# Side-chain swaps in an antibody Fv modelled against a KTSC domain-containing protein

Target, a KTSC domain-containing protein from Alphaproteobacteria: MEARIDTKEKWRNTMDRYPVTSSNLAEVGYDPELETLEVQFKSGGVYQYFNVTAVMYERLMSADSLGRYFNKEIKGHYPEAKL

Starting Fv: VH: QVQLQESGPGLVKPSETLSLTCTVSGGSISDPRYAWGWIRQPPGKGLEWIGSIFTDGSTEYNPSLKSRVTISVDTSKNQFSLKMNSMTAADTAVYYCARILVYPGGYRRRPYYGNFDYWGQGTLVTVSS VL: QSALTQPPSVSGAPGQRVAISCTGSSANIGRKNSVHWYQQLPRTAPKLLIYGASARPSGVPDRFSGSQSGTSASLVITGLQPEDEADYFCQSYDSSSSSVVFGTGTKVTVL

Predicted starting complex, target first:
């Protein structure tokens, strides 16, 4: 992560993300060292989900419906932060 | 449906360079969801990853082979290639190309490797005088 | 270099259950990496069998299952069939060497 001069919590580096095919998710990124999933929604919001293991990330990325899997298994089950 | 096919010589003399090409059909080699890899298997033995190339042209190589391996891509032909210098009898193996599902590497920009979902049929390379 | 350790062989009669272990280290099996499994039928290329520790690609029967815990993973075949006779390899990514690593391989024999 790069250093920032702004100390406000809201001002953070976003990670590189990959476009996905989903009705409600636009892009997804994942950092295994931080165990952090980052999601940009088609509605525009960007969220990070913490303590997401590599196994969970791979299950998400390989699911038949990425959006359904995310809503069922990730949303509301992990600590999160809006960016 | 994506298919991969290895091509190249089946016989290489000791100390010479192996050159193999993998032709990808049914999909684009430039698709950023994937990287492209070479794996080998000596007869009757296990699988050894040789290296991979990503859509941005960057490569990763098995540290034990890195000094003599080069992987490259030709997007106009939808192909990627392996060159391995200084071949010895220990390099006799079936060589596979494969597609690798990859994910963005978050803040580090390094790809996260997933699984090898499509493989070529393999080509036997014998190193013999 | 580093390989994931598997038993060299396992065997079972048709209908039985066999399990294949895949043992690694914290650098290659854990929270930061998934284990995948490949089936290699005689004289053929490997085929993806299990990914993300436990997920099955389309077309893989549910008698194949996988799990991952600690620094180990396991592939279980229930209802063993003659066509399951093959070599099985686990695979992960080793973060300490920045390398893809495969298991040593297990030959499954159907009696």
């Amino acid at each position: 992560m790069e250093a920032r001069i702004d100390t406000k919590e809201k001002w953070r580096n976003t990670m590189d993300r990959y476009p996905v095919t989903s009705s409600n998710l636009a892009e997804v990124g994942y950092d295994p060292e931080l165990e952090t999933l980052e999601v940009q929604f088609k509605s525009g919001g960007v969220y990070q989900y913490f303590n997401v293991t590599a196994v969970m990330y791979e299950r998400l990325m390989s699911a038949d419906s990425l959006g359904r899997y995310f809503n069922k298994e990730i949303k509301g089950h992990y600590p999160e932060a809006k960016l | 449906q994506v298919q991969l096919q290895e091509s190249g010589p089946g016989l290489v003399k000791p100390s010479e360079t192996l050159s193999l090409t993998c032709t990808v059909s049914g999909g684009s080699i430039s698709d950023p969801r994937y990287a492209w890899g070479w794996i080998r298997q000596p007869p009757g033995k296990g699988l050894e990853w040789i290296g991979s190339i990503f859509t941005d042209g960057s490569t990763e190589y098995n540290p034990s082979l890195k000094s003599r391996v080069t992987i490259s891509v030709d997007t106009s032909k939808n192909q990627f290639s392996l060159k391995m210098n200084s071949m010895t009898a220990a390099d006799t193996a079936v060589y596979y190309c494969a597609r690798i599902l990859v994910y963005p590497g978050g803040y580090r920009r390094r790809p996260y490797y997933g699984n090898f979902d499509y493989w070529g049929q393999g080509t036997l390379v014998t190193v013999s005088s | 270099q580093s390989a994931l350790t598997q038993p060299p062989s396992v065997s079972g009669a048709p209908g039985q259950r066999v399990a294949i272990s895949c043992t690694g280290s914290s650098a290659n099996i854990g929270r930061k990496n998934s284990v995948h499994w490949y089936q290699q039928l005689p004289r053929t290329a490997p085929k993806l069998l299990i990914y993300g520790a436990s997920a099955r690609p389309s077309g893989v029967p549910d008698r194949f299952s996988g799990s991952q815990s600690g620094t180990s993973a396991s592939l279980v075949i229930t209802g063993l069939q003659p066509e399951d006779e093959a070599d099985y390899f686990c695979q992960s990514y080793d973060s300490s060497s920045s390398s893809v690593v495969f298991g040593t391989g297990t030959k499954v024999t159907v009696l």

The site centred on a target helix bearing Tyr57 and Glu58, with loops and strands around target Met15, Tyr18 and Tyr30. CDR-H3 made most of the starting contacts: heavy Tyr103 lay against the helix, heavy Pro104 met target Tyr18, and heavy Gly106 formed backbone hydrogen bonds with target Asp16 and Tyr30.

Binder residues are labelled heavy or light and numbered sequentially along each chain, not by an antibody scheme. All structures and binding outcomes were predictions, with no measured affinities behind them.

## 1. Heavy Arg33 to His and Tyr107 to Trp

These two swaps left predicted binding essentially unchanged. In CDR-H1, heavy Arg33 had only grazed target Tyr18, whereas histidine packed against target Tyr18, Val20 and Met61 and hydrogen-bonded to the backbone of Tyr18 and Pro19. Heavy Trp107 traded the tyrosine's hydrogen bonds with target Asn13, Asp31 and Gln48 for one to the Thr14 backbone. The pose shifted, and gains and losses may have cancelled. The starting design remained the current lead.

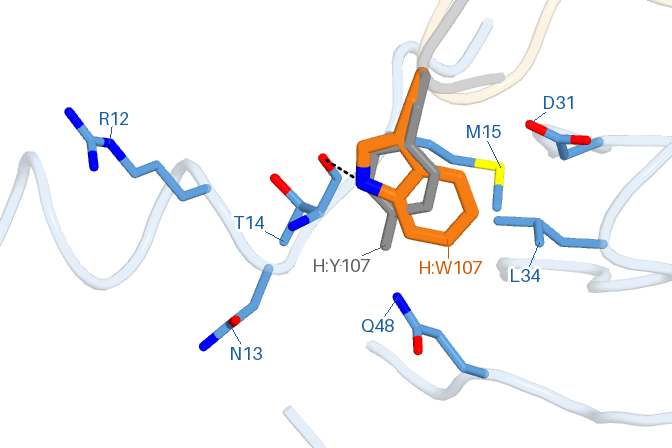
Heavy Tyr107 to Trp near target Asn13, Thr14, Met15 and Gln48, with the old side chain gray, the new one orange and target residues blue. Throughout, dashed lines are the polar contacts of just the one model drawn; the text follows the consensus of the predictions, so the two can differ.

## 2. Heavy Tyr34 to His, Tyr103 to Thr and Tyr107 to Trp; light Ser34 to Ala

Predicted binding improved, and this variant became the current lead. Heavy Thr103 gave up the tyrosine's packing on target Glu58 but reached target Tyr18 and hydrogen-bonded to Tyr57. The broad ring of heavy Trp107 extended packing to target Asp31, Thr36 and Gln48. In CDR-L1, light Ala34 replaced a scarcely engaged serine and made a nonpolar contact with target Val55, while heavy position 34 had no lasting contact before or after. Heavy Leu101 also met target Met61. A closer overall fit was plausible, but no swap could be credited alone.

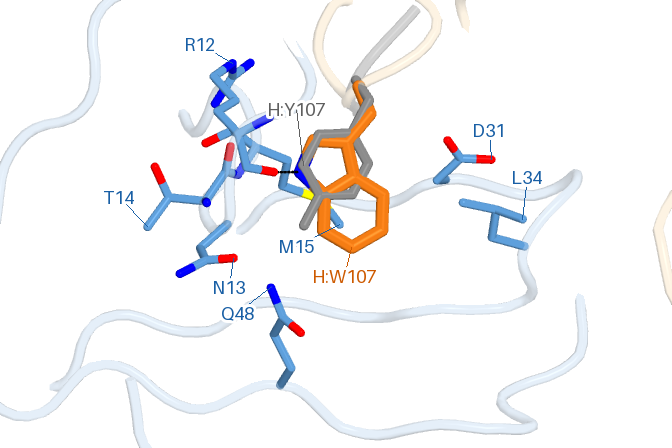
Heavy Tyr107 to Trp among target Thr14, Met15, Asp31 and Leu34.

## 3. Heavy Arg33 to His and Phe116 to Ile

This variant was predicted to bind better, and both swaps were carried forward. Where arginine had packed only on target Tyr18, heavy His33 added target Val20 and Met61 and a hydrogen bond to the Pro19 backbone. A compact polar ring seemed suited to this mix of hydrophobic side chains and exposed backbone. Heavy position 116 made no persistent contact in either form, although an indirect effect on CDR-H3 was possible. Heavy Thr103 lost its hydrogen bond to target Tyr57.

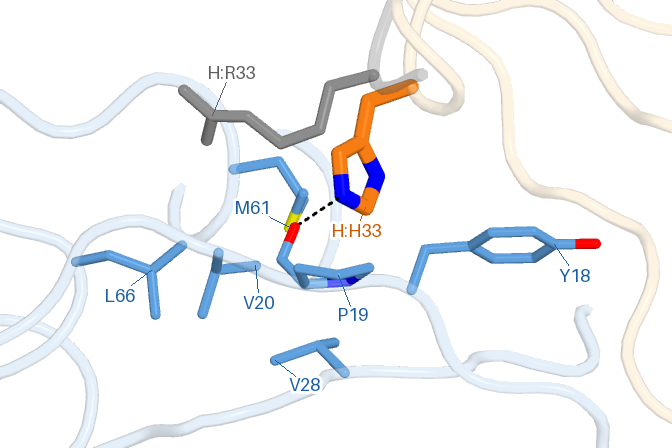
Heavy Arg33 to His beside target Tyr18, Pro19, Val20 and Met61.

## 4. Heavy Pro104 to Asn and Gly106 to Asp; light Arg31 to Ile and Asn33 to Ser

Predicted binding was greatly reduced, and the swaps were discarded. No reliable complex emerged. In the current lead, heavy Pro104 rested on target Tyr18 and heavy Gly106 paired with the target Tyr30 backbone, while neither light residue held a stable contact. Proline restricts a backbone and glycine permits unusual turns, so replacing both may have distorted CDR-H3.

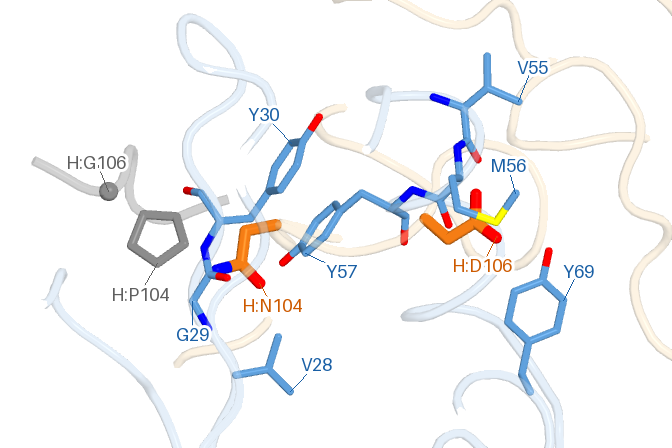
Heavy Pro104 to Asn and Gly106 to Asp, overlaid on the earlier pose near target Val28, Tyr30 and Tyr57.

## 5. Heavy Gly106 to Asp and Arg108 to Gly; light Lys32 to Asn and Ala55 to His

The combination was predicted to bind far worse and was dropped. The Fv adopted a different pose: heavy Asp106 met target Pro79 and Glu80 instead of Tyr30, and light Asn32 reached target His77 and Tyr78. Of the replaced residues, only heavy Gly106 had been firmly engaged, making its loss a plausible but unisolated cause.

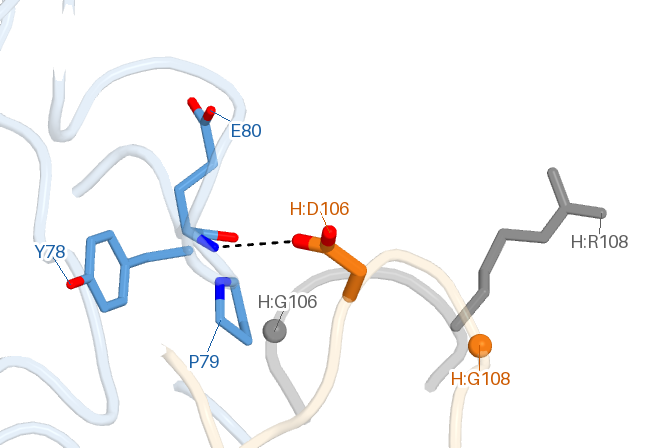
Heavy Gly106 to Asp and Arg108 to Gly near target Tyr78, Pro79 and Glu80, with the old binder overlaid on the new pose.

## 6. Light Tyr51 to Ser and Ala53 to Trp

The pair sharply reduced predicted binding and was not kept. Light Tyr51, a framework residue, had covered target Glu58, Arg59 and Ser62, whereas serine offered only a hydrogen bond to Glu58. In CDR-L2, light Trp53 packed on target Val55, which alanine had merely brushed. Heavy Trp107 also lost contacts, suggesting that redistributing bulk along the helix disturbed the wider interface.

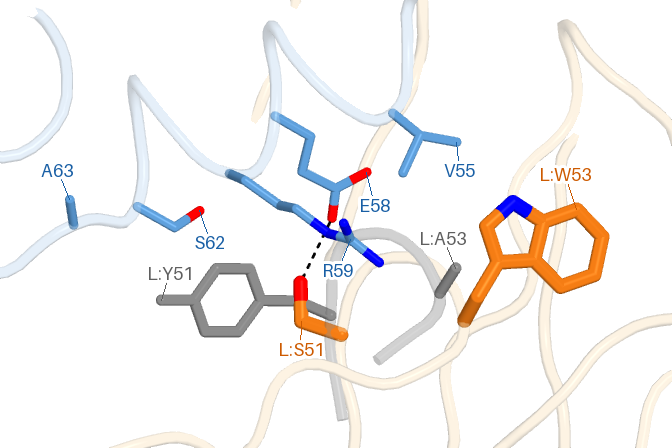
Light Tyr51 to Ser and Ala53 to Trp against target Val55, Glu58, Arg59 and Ser62.

## 7. Heavy Pro104 to Met and Gly114 to Asn

With these swaps the Fv was predicted to bind much worse, so the current lead stood. The variant could not be placed with confidence. Heavy Pro104 had contacted target Tyr18, and heavy Gly114 had skimmed target Glu58. As in step 4, altered backbone preferences may have cost CDR-H3 its shape.

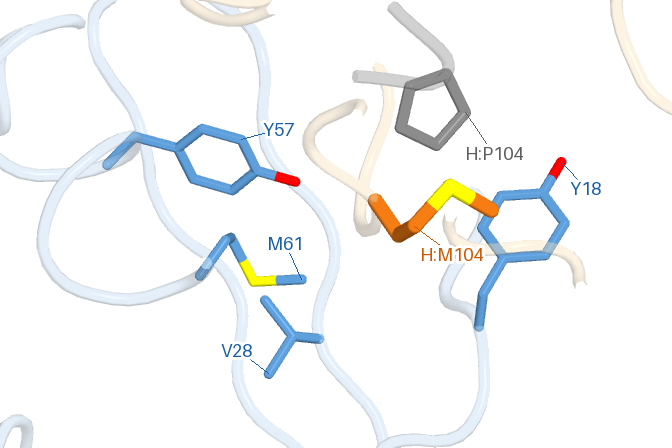
Heavy Pro104 to Met, overlaid on the earlier pose near target Tyr18, Val28, Tyr57 and Met61.

## 8. Heavy Ser30 to Asn; light Asn28 to Ser

Predicted binding was improved, and both swaps entered the current lead. Neither position, in CDR-H1 and CDR-L1 respectively, touched the target consistently before or after. Heavy Val102 gained a backbone hydrogen bond to target Tyr57, perhaps through a small loop adjustment, but direct contacts did not explain the result.

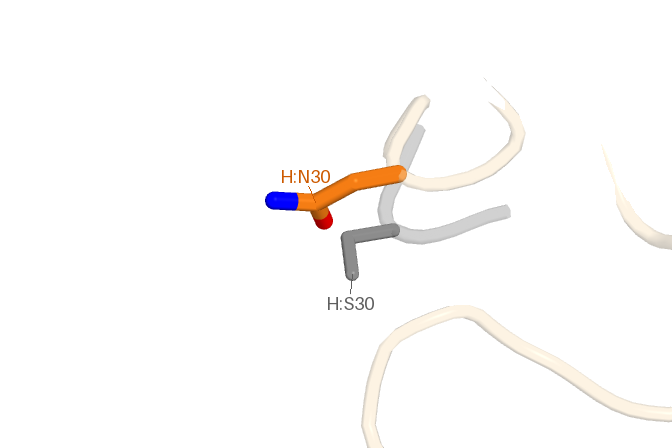
Heavy Ser30 to Asn, with no target residue close enough to draw.

## 9. Heavy Tyr113 to Ile; light Ala53 to Gly

A large reduction in predicted binding followed, and neither swap was retained. Light Gly53 lacked the methyl group that had rested on target Val55, and heavy Ile113 lost the tyrosine's marginal contact with target Glu58. The heavy Val102 hydrogen bond to target Tyr57 and the heavy Arg109 salt bridge to target Asp16 also disappeared. The replaced residues may have helped position the surrounding loops.

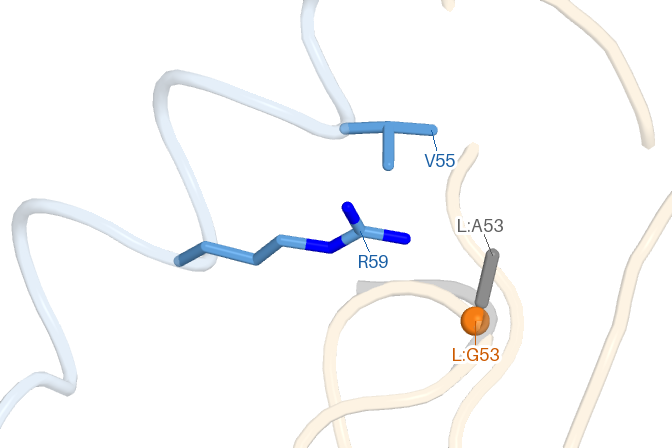
Light Ala53 to Gly beside target Val55 and Arg59.

## 10. Heavy Trp107 to His; light Arg31 to Tyr

This variant was predicted to bind worse and was set aside. The smaller heavy His107 kept none of tryptophan's contacts around target Met15 and Leu34. Light Arg31 had formed a salt bridge with target Glu35 and a backbone hydrogen bond with target Ala54, and the neutral tyrosine preserved neither. Lost packing and lost charge pairing could each have contributed.

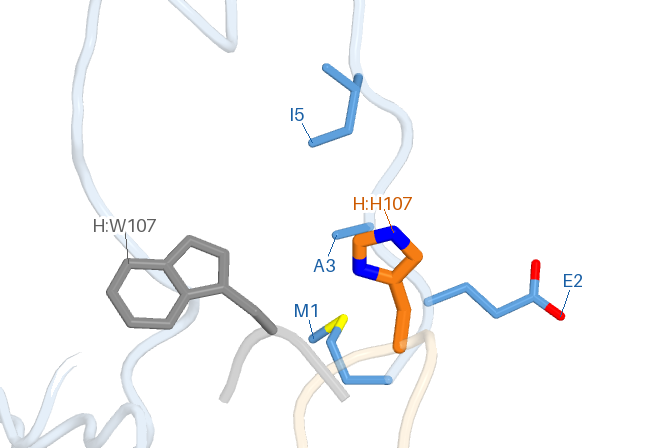
Heavy Trp107 to His near target Met1, Glu2, Ala3 and Ile5, with the old binder overlaid on the new pose.

## 11. Heavy Arg110 to Thr and Pro111 to Arg

Predicted binding was about the same, and the current lead was kept. Heavy Thr110 packed on target Glu33, which arginine had only grazed, while heavy position 111 stayed clear of the target. The heavy Arg109 salt bridge to target Asp16 was lost without evident net cost, suggesting some tolerance in this stretch of CDR-H3.

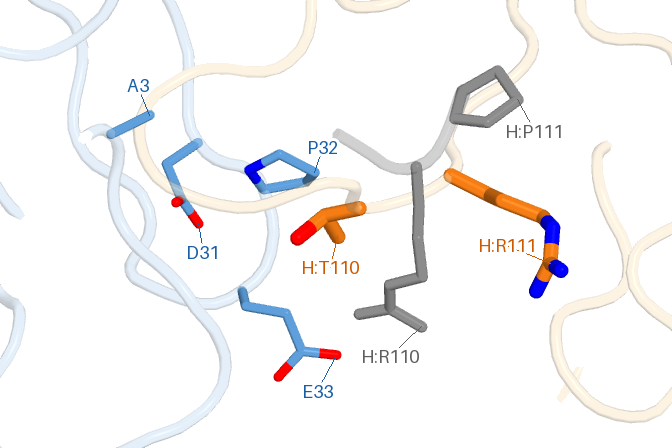
Heavy Arg110 to Thr and Pro111 to Arg near target Asp31, Pro32 and Glu33.

## 12. Heavy His33 to Arg, Thr55 to Ser, Thr103 to Tyr and Trp107 to Tyr

Together these swaps greatly reduced predicted binding and were rejected. Three restored starting residues, while heavy position 55, in CDR-H2, remained off the interface. Heavy Arg33 lost histidine's hydrogen bonds to the target Tyr18 and Pro19 backbone, and heavy Tyr107 packed less broadly than tryptophan. Heavy Tyr103 touched more of the target than threonine had, yet heavy Leu101 and Val102 lost contacts with the helix. The larger ring may have displaced its neighbours.

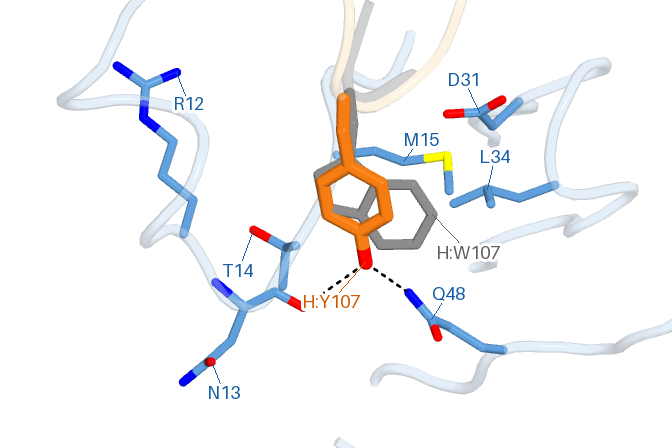
Heavy Trp107 to Tyr among target Asn13, Met15, Asp31, Leu34 and Gln48.

## 13. Heavy Thr103 to Ser, Arg110 to Gly and Asn115 to Thr; light Asn33 to Asp

The resulting Fv was predicted to bind far worse and went no further. It yielded no dependable pose. Heavy Thr103 had packed on target Tyr57 and heavy Asn115 had hydrogen-bonded to target Glu58 and Ser62, while the other two residues were peripheral. Weakened helix contacts or added negative charge near an acidic surface were possible causes.

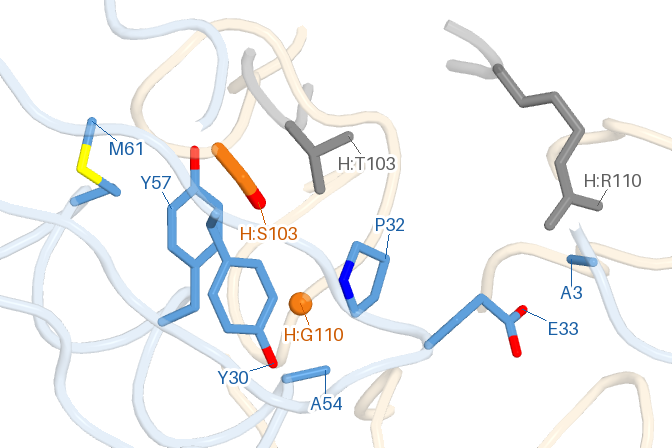
Heavy Thr103 to Ser and Arg110 to Gly, overlaid on the earlier pose near target Tyr30, Glu33 and Tyr57.

## 14. Heavy Trp107 to Val and Asn115 to Arg

Predicted binding was reduced, leaving the current lead in place. Heavy Arg115 kept asparagine's partners, target Glu58 and Ser62, and formed a salt bridge with the former. Heavy Val107, however, lost all of tryptophan's contacts, and heavy Gly106 no longer paired with target Tyr30. Valine was probably too short to span this surface, and the new charge pair apparently did not compensate.

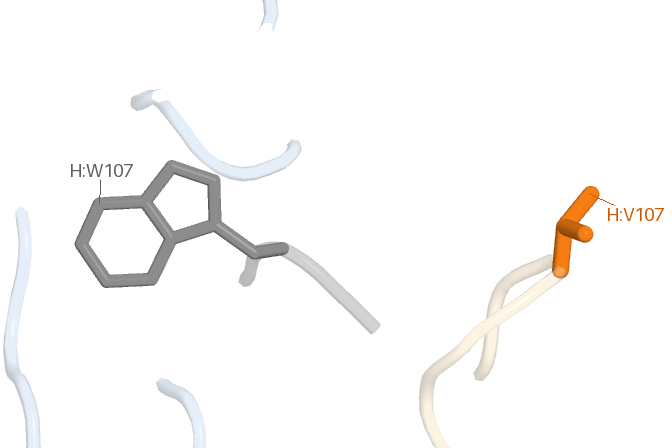
Heavy Trp107 to Val, with the old binder overlaid on the new pose and no target residue near enough to draw.

## 15. Heavy Arg110 to Leu; light Ala55 to Asp

These swaps strongly reduced predicted binding and were not adopted. No convincing binding mode was found. Heavy Arg110 and light Ala55 had only brushed target Glu33 and Arg59, respectively, so the old contacts explained little. Since heavy position 110 had accepted threonine in step 11, the new aspartate or an effect specific to leucine seemed likelier than loss of arginine alone.

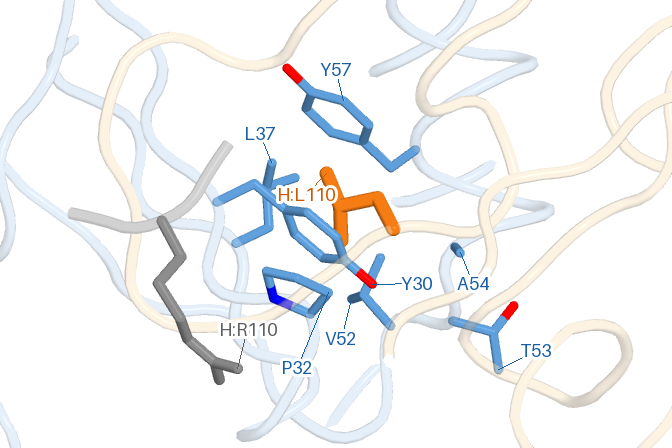
Heavy Arg110 to Leu, overlaid on the earlier pose near target Tyr30, Pro32, Ala54 and Tyr57.

## 16. Heavy Pro32 to Val and Val102 to Leu

The variant was predicted to bind worse and was not carried forward. Heavy Val32 still packed on target Tyr18, as proline had, but heavy Leu102 lost the backbone hydrogen bond to target Tyr57. The pose shifted, breaking hydrogen bonds from heavy His33 to target Tyr18 and from heavy Gly106 to target Tyr30. Even modest nonpolar swaps appeared able to misalign these loops.

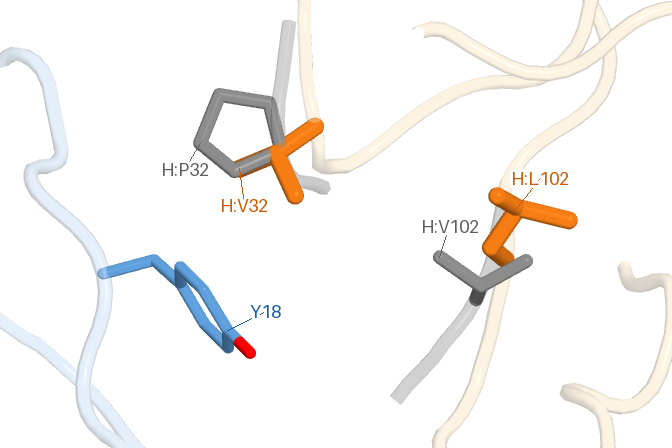
Heavy Pro32 to Val and Val102 to Leu beside target Tyr18.

## The final design and what the target favored

The best design arose in step 8 and was predicted to bind far better than the start, with a confidently modelled interface. It carried heavy Asn30, His33, His34, Thr103, Trp107 and Ile116, with light Ser28 and Ala34.

Final Fv: VH: QVQLQESGPGLVKPSETLSLTCTVSGGSINDPHHAWGWIRQPPGKGLEWIGSIFTDGSTEYNPSLKSRVTISVDTSKNQFSLKMNSMTAADTAVYYCARILVTPGGWRRRPYYGNIDYWGQGTLVTVSS VL: QSALTQPPSVSGAPGQRVAISCTGSSASIGRKNAVHWYQQLPRTAPKLLIYGASARPSGVPDRFSGSQSGTSASLVITGLQPEDEADYFCQSYDSSSSSVVFGTGTKVTVL

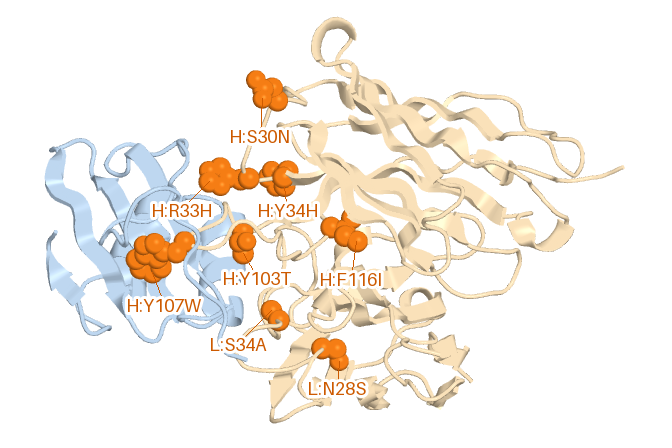
The final complex, with the target pale blue, the binder pale orange and side chains that differ from the start as orange spheres.

Every step combined swaps, so preferences at single positions remained inferences. The predictions favored a broad aromatic ring at heavy 107, spanning target Met15, Leu34 and their neighbours, and a compact hydrogen-bonding ring at heavy 33, beside target Tyr18 and Pro19. That pair brought no gain by itself, and advanced only in designs that also had small side chains at heavy 103 and light 34, against the target helix.

Along that helix, the predictions favored an aromatic residue at light 51, alanine at light 53 against target Val55, and a hydrogen-bonding side chain at heavy 115 for target Glu58 and Ser62. Light Arg31 supplied a positive partner for target Glu35, while heavy Pro104 and Gly106 appeared to shape CDR-H3 for backbone pairing with target Tyr30.

The predictions disfavored variants that replaced this proline or glycine, shrank heavy 107 or light 51, or enlarged heavy 102 or 103. Every variant that introduced an aspartate was also predicted to bind far worse, arguing for caution with negative charge near this acidic site.